Designing a minibinder for a cadherin domain of human Protocadherin Fat 4

The binder covers a patch of this Fat 4 cadherin domain made of two short strands, neighboring loops and part of a helix. The surface offers nonpolar side chains, backbone groups available for hydrogen bonds, and charges of both signs.

Target sequence: NSTNYTFYFEEEQRAGSFVGKVSAVDKDFGPNGEVRYSFEMVQPDFELHAISGEITNTHQFDRESLMRRRGTAVFSFTVIATDQGIPQPLKDQATVHVYMKDINDNAPKF

Starting binder, 94 residues: NKITYTEDKYKGSTWSVEFDDDDEIVEVYYDGNKVYEKYLSDIDDNDYQYLDTIKVDGKEYQILIDLYPDDDDDLAIYIYDPDENETLKFLYKN

Co-folded model of the target and the binder:
Amino acid sequence: NSTNYTFYFEEEQRAGSFVGKVSAVDKDFGPNGEVRYSFEMVQPDFELHAISGEITNTHQFDRESLMRRRGTAVFSFTVIATDQGIPQPLKDQATVHVYMKDINDNAPKF
Amino acid sequence: NKITYTEDKYKGSTWSVEFDDDDEIVEVYYDGNKVYEKYLSDIDDNDYQYLDTIKVDGKEYQILIDLYPDDDDDLAIYIYDPDENETLKFLYKN
Repeated sequence: NSTNYTFYFEEEQRAGSFVGKVSAVDKDFGPNGEVRYSFEMVQPDFELHAISGEITNTHQFDRESLMRRRGTAVFSFTVIATDQGIPQPLKDQATVHVYMKDINDNAPKF
Repeated sequence: NKITYTEDKYKGSTWSVEFDDDDEIVEVYYDGNKVYEKYLSDIDDNDYQYLDTIKVDGKEYQILIDLYPDDDDDLAIYIYDPDENETLKFLYKN
């Protein structure tokens, strides 16, 4: 239950690897209400599971390539939680930041 | 030549995307009707992607043109349904 999420994700992980999880719990949704999650804006680098709120990568990331192409290795985006209310669904939002970790940071050293 | 990638997932409708390499134009079709077009030359030279919103049958969809989906010259087009959290992907290679 947060309006701001920060996840750390190691580069070079295969598609479908776990990045993080968002969770919206609002007493106004009712005890049996289901929450559906979606992106405010399309995020082709991630998949967001609409029921569980889990986020996975869609492809392997290369931190140097992201720095070169986009000028940053941090992903920032908004997720929307929507209840199944009738006649009108209610919505809330949270910001997600995914910080990319260099895979070589964990190399052994003498 | 263009590569069109068709998915029939929602309400029985077909989305298709065509890229004309000679004219450098992206065209998006919904059930055979053109609903969006964009000349790549109209995108700022400094941008690596371009996001737009269209409305089809009263419903909004997002279209993302990714000019550099990797270090090669490939082009990717995404169509996103925010109500269903579903993304269609159309990939073009030179």

All structures and changes in binding here come from computation, not measurement. A script chooses the binder mutations, and each candidate is built on and compared with the best design so far.

1. Verdict on Y48W? Predicted to be detrimental. The binder's loop residue Tyr48 rests against target Arg70, whereas tryptophan meets target Pro44 and hydrogen-bonds to Asp45. The binder shifts, gaining some contacts and losing others, which suggests that the larger ring does not fit the original arrangement.

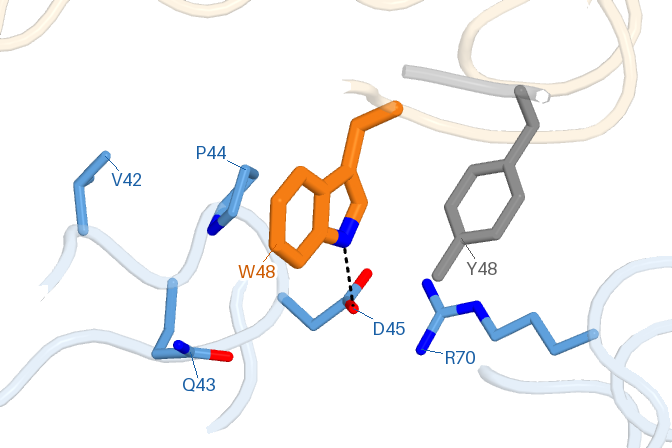
Y48W, with the old binder laid onto the new pose, the old side chain gray, the new one orange, and target Val42, Gln43, Pro44, Asp45 and Arg70 blue. Only one of the repeated predictions is pictured each time, with dashes for its possible hydrogen bonds; the discussion ignores those that don't recur across predictions.

2. Say we engineer Y78L into the binder: gain, loss, or no real change? A predicted gain, and the mutation is kept. Both tyrosine and leucine at this strand position lie against target Pro44. The smaller, nonpolar leucine may fit the proline ring more comfortably, though no new contact explains the gain.

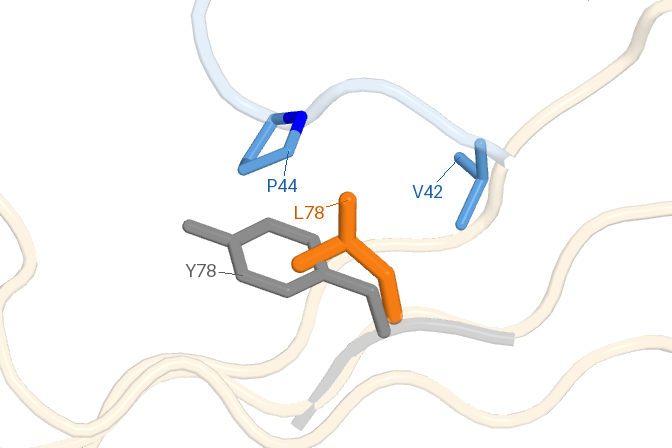
Y78L beside target Val42 and Pro44.

3. Would T87I hurt the binder's grip? Yes, predicted binding weakens greatly. The binder's Thr87, on a strand, only grazes target Val42, and with isoleucine the binder cannot be placed reliably. So faint a contact does not explain the loss.

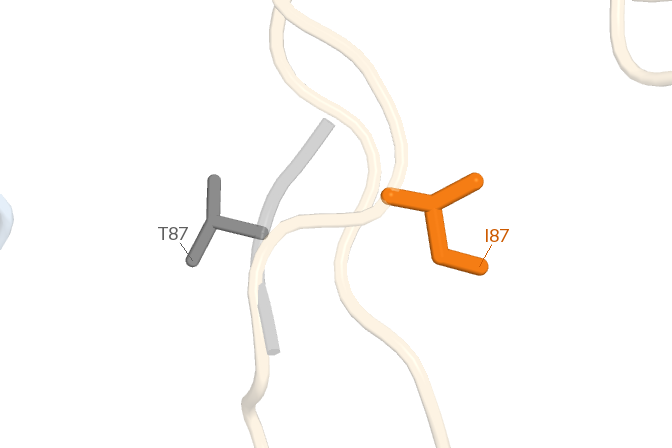
T87I, with the old binder laid onto the new pose and no target residue close enough to draw.

4. Is binding gained or reduced with S16T and K89R? Slightly gained, by prediction, and both are kept. Binder strand position 16 has no stable target contact before or after. On another strand, Lys89 only brushes target Pro44, while arginine hydrogen-bonds to that residue's backbone, forms a salt bridge with target Glu47 and leans on Thr58. Its broad, charged tip is the likelier cause, but neither mutation is tested alone.

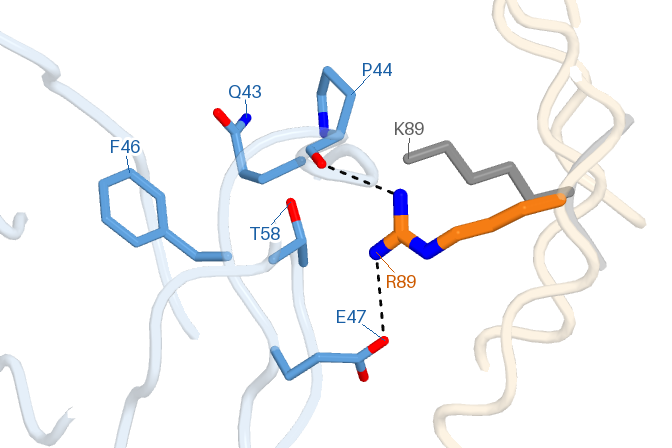
K89R with target Pro44, Glu47 and Thr58.

5. How does L78D with T87L rate: helps, hurts, or neutral? It hurts predicted binding badly. Aspartate nearly gives up binder Leu78's contact with target Pro44, and the new Leu87 only skims target Val42 and Pro44. Binder Arg89 also lets go of target Pro44 and Thr58. A charge beside nonpolar residues is probably costly, but either mutation could be responsible.

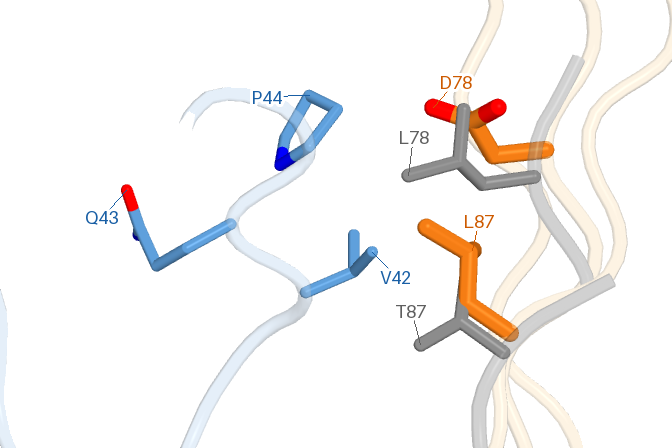
L78D and T87L near target Val42, Gln43 and Pro44.

6. Should I prioritize I79V when choosing binders to make? There is no particular reason to, as predicted binding is about the same. Neither side chain at this strand position steadily touches the target, so removing one methyl group seems to matter little. Isoleucine stays.

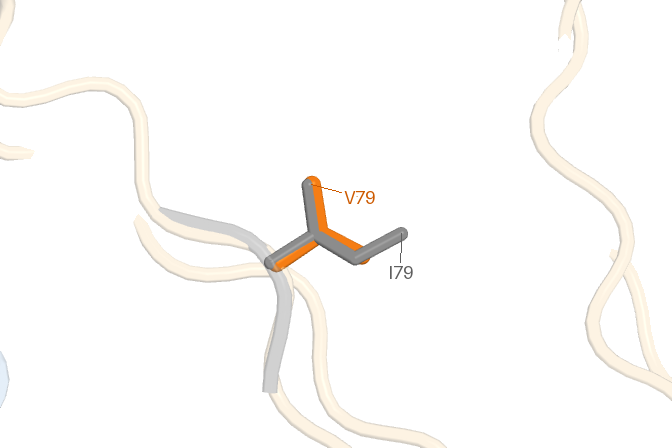
I79V, with no target residue near enough to show.

7. Verdict on L78Y with R89K? Strongly detrimental in the prediction. Binder Tyr78 still meets target Pro44, but Lys89 loses arginine's links to target Pro44, Glu47 and Thr58. This candidate is the starting binder plus S16T, so that mutation alone does not sustain the earlier gains. The two reversals' shares of the loss cannot be separated.

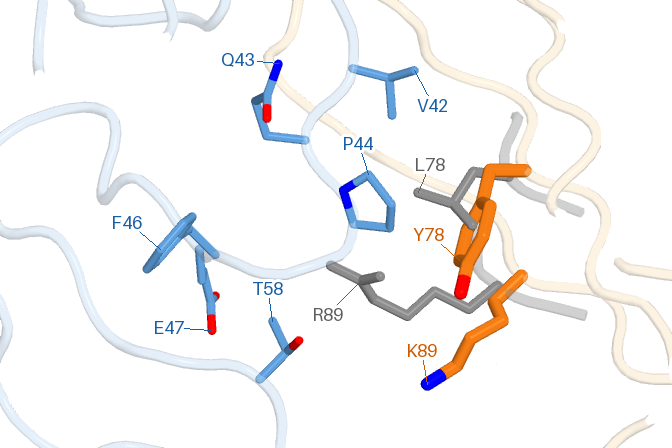
R89K and L78Y with target Val42, Pro44, Glu47 and Thr58.

8. Say we introduce P82K: gain, loss, or no real change? No real change is predicted, and proline stays. The binder's loop residue Pro82 hardly reaches target Ser38, while lysine lies against target Glu40 without a salt bridge. Binder Arg89 loses its contacts with target Pro44 and Thr58, perhaps offsetting the new one.

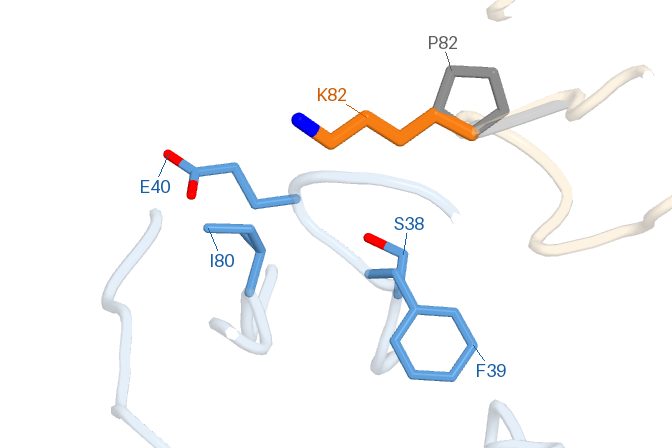
P82K near target Ser38, Phe39 and Glu40.

9. Would Y48Q hurt the binder's grip? Yes, it is expected to weaken slightly. Glutamine keeps the contact with target Arg70 and adds a hydrogen bond to the backbone of Arg69, while binder Arg89 leaves target Thr58. Tyrosine's flat ring may be the better surface for arginine. Extra polar contacts evidently do not guarantee improvement.

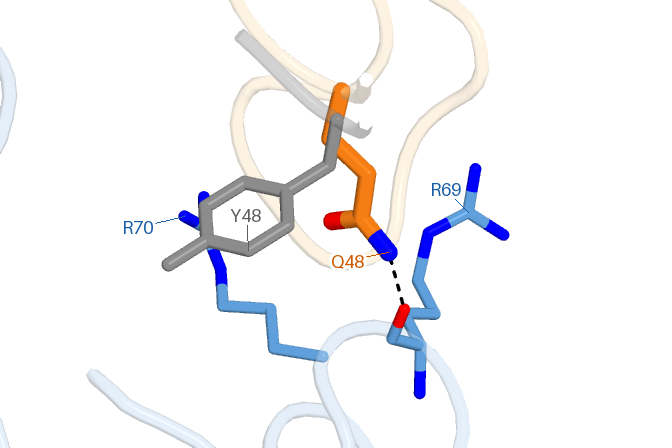
Y48Q beside target Arg69 and Arg70.

10. Is binding gained or reduced with P69Y? Gained, according to the prediction, and this becomes the best design so far. The binder's loop residue Pro69 only brushes target His59, Arg69 and Arg70. Tyrosine settles against target Pro44 and His59, hydrogen-bonds to the side chain and backbone of Thr58, and bonds through its own backbone to His59. A ring with a polar tip appears well suited to this mixed surface.

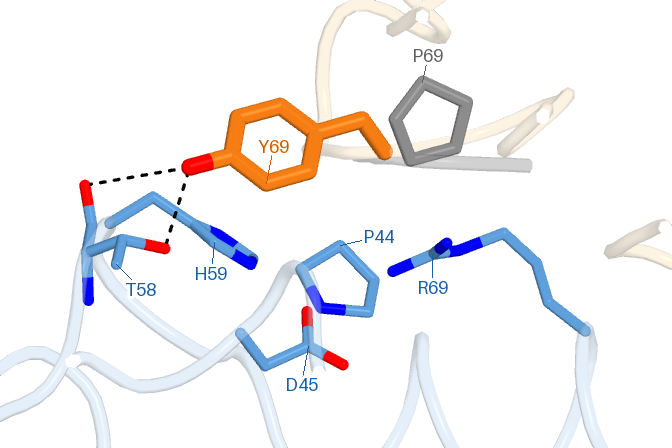
P69Y with target Pro44, Thr58 and His59.

11. How does Y48D with D71K rate: helps, hurts, or neutral? Neutral, as computed, so neither is kept. Binder position 48 moves its contact from target Arg70 to Arg69. The binder's loop residue Asp71 forms a salt bridge with target Arg69 but sits near the like-charged Asp62; lysine gives up the bridge and rests against Asp62. Lost attraction and relieved repulsion may cancel, though the pairing hides each mutation's effect.

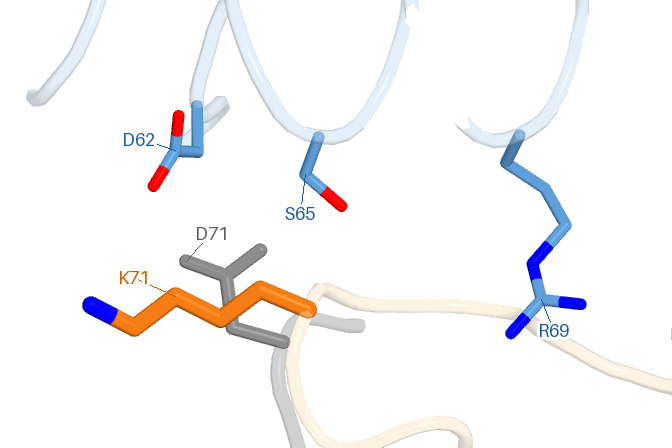
D71K near target Asp62, Ser65 and Arg69.

12. Should I prioritize Y69S? No, predicted binding falls sharply. Serine loses binder Tyr69's contacts with target Pro44, Thr58 and His59, and only grazes target Arg69. New contacts from binder Tyr68 do not make up the difference. A hydroxyl apparently needs the ring's reach and bulk here.

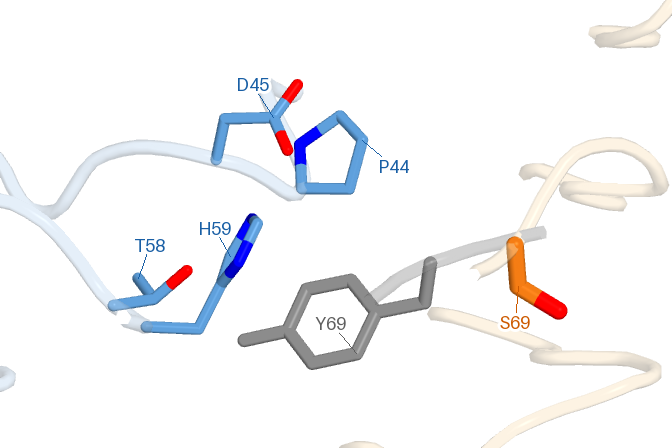
Y69S with target Pro44, Asp45, Thr58 and His59.

13. Verdict on Q49H? Predicted to be neutral, so glutamine stays. The binder's strand residue Gln49 lightly touches target Pro44, Asp45 and Arg70, while histidine sits against Pro44. Binder Asp70 loses contact with target His59, possibly balancing the added packing.

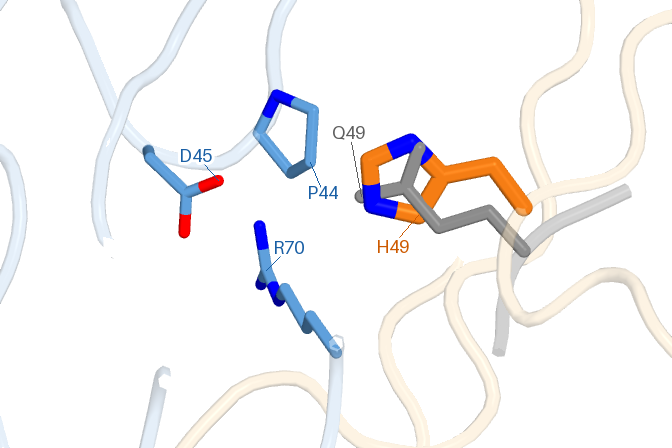
Q49H near target Pro44, Asp45 and Arg70.

14. Say we build in L78M: gain, loss, or no real change? No real change is expected, and leucine stays. Binder Leu78 now touches target Val42 and Pro44, and methionine retains the Pro44 contact. Another nonpolar side chain of similar size seems to serve about as well.

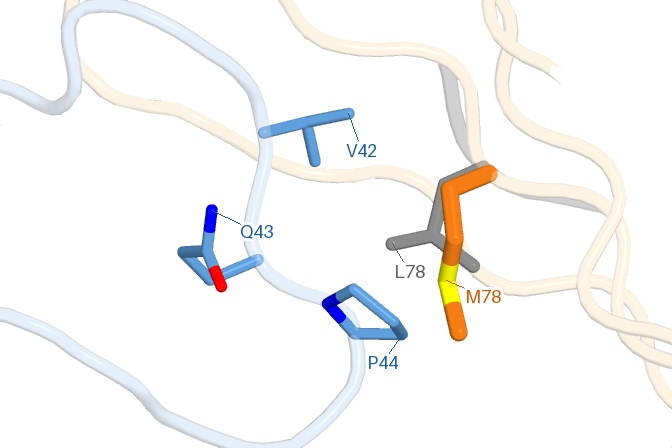
L78M beside target Val42, Gln43 and Pro44.

15. Would L51I with R89A hurt the binder's grip? Yes, modelled binding weakens. At binder strand position 51, isoleucine keeps leucine's contact with target Met41 and adds Val42. Alanine, however, loses all of binder Arg89's contacts, including the salt bridge to target Glu47. That is the likelier cause, although this candidate does not isolate it.

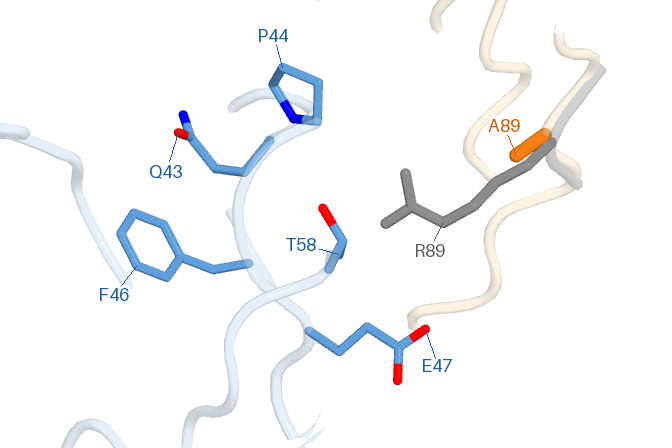
R89A with target Pro44, Glu47 and Thr58.

16. Is binding gained or reduced with L51M? Neither, by prediction, so leucine stays. Both side chains lie against target Met41, which suggests that this nonpolar contact tolerates some change in shape.

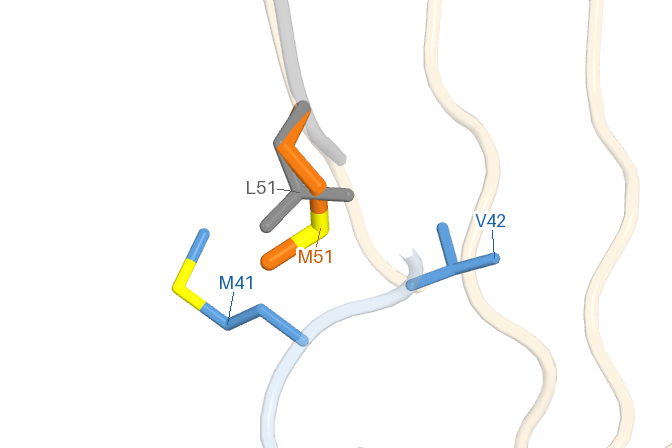
L51M beside target Met41 and Val42.

The best design overall is candidate 10, which carries S16T, P69Y, Y78L and K89R. It is predicted to bind far better than the start, with a confidently modelled interface.

Final sequence: NKITYTEDKYKGSTWTVEFDDDDEIVEVYYDGNKVYEKYLSDIDDNDYQYLDTIKVDGKEYQILIDLYYDDDDDLAILIYDPDENETLRFLYKN

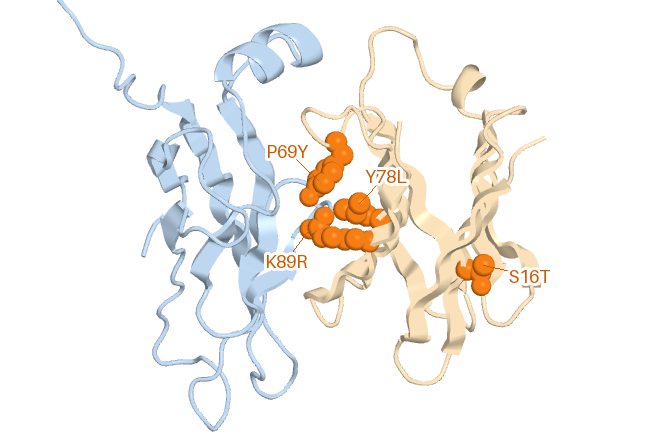
The final complex, with the target pale blue, the binder pale orange and side chains that differ from the start as orange spheres.

The predictions favor a binder that covers the target's Met41, Val42 and Pro44 with nonpolar side chains, here Leu51, Leu64, Leu78 and the ring of Tyr80. Methionine does about as well at binder positions 51 and 78. Binder Gln62, Tyr80 and Asn85 add hydrogen bonds to the target's backbone, though no candidate varies them.

Beside that patch, the predictions favor tyrosine at binder position 69, spanning target Pro44, Thr58 and His59, and at 48, against target Arg70. Arginine at binder position 89, paired with target Glu47, also looks favorable, although it is only ever changed alongside another residue.

The predictions argue against serine at binder position 69, tyrosine at 78, isoleucine at 87, and tryptophan or, more mildly, glutamine at 48. Aspartate at 78, leucine at 87, and lysine or alanine at 89 also look worth avoiding, on the weaker evidence of paired mutations.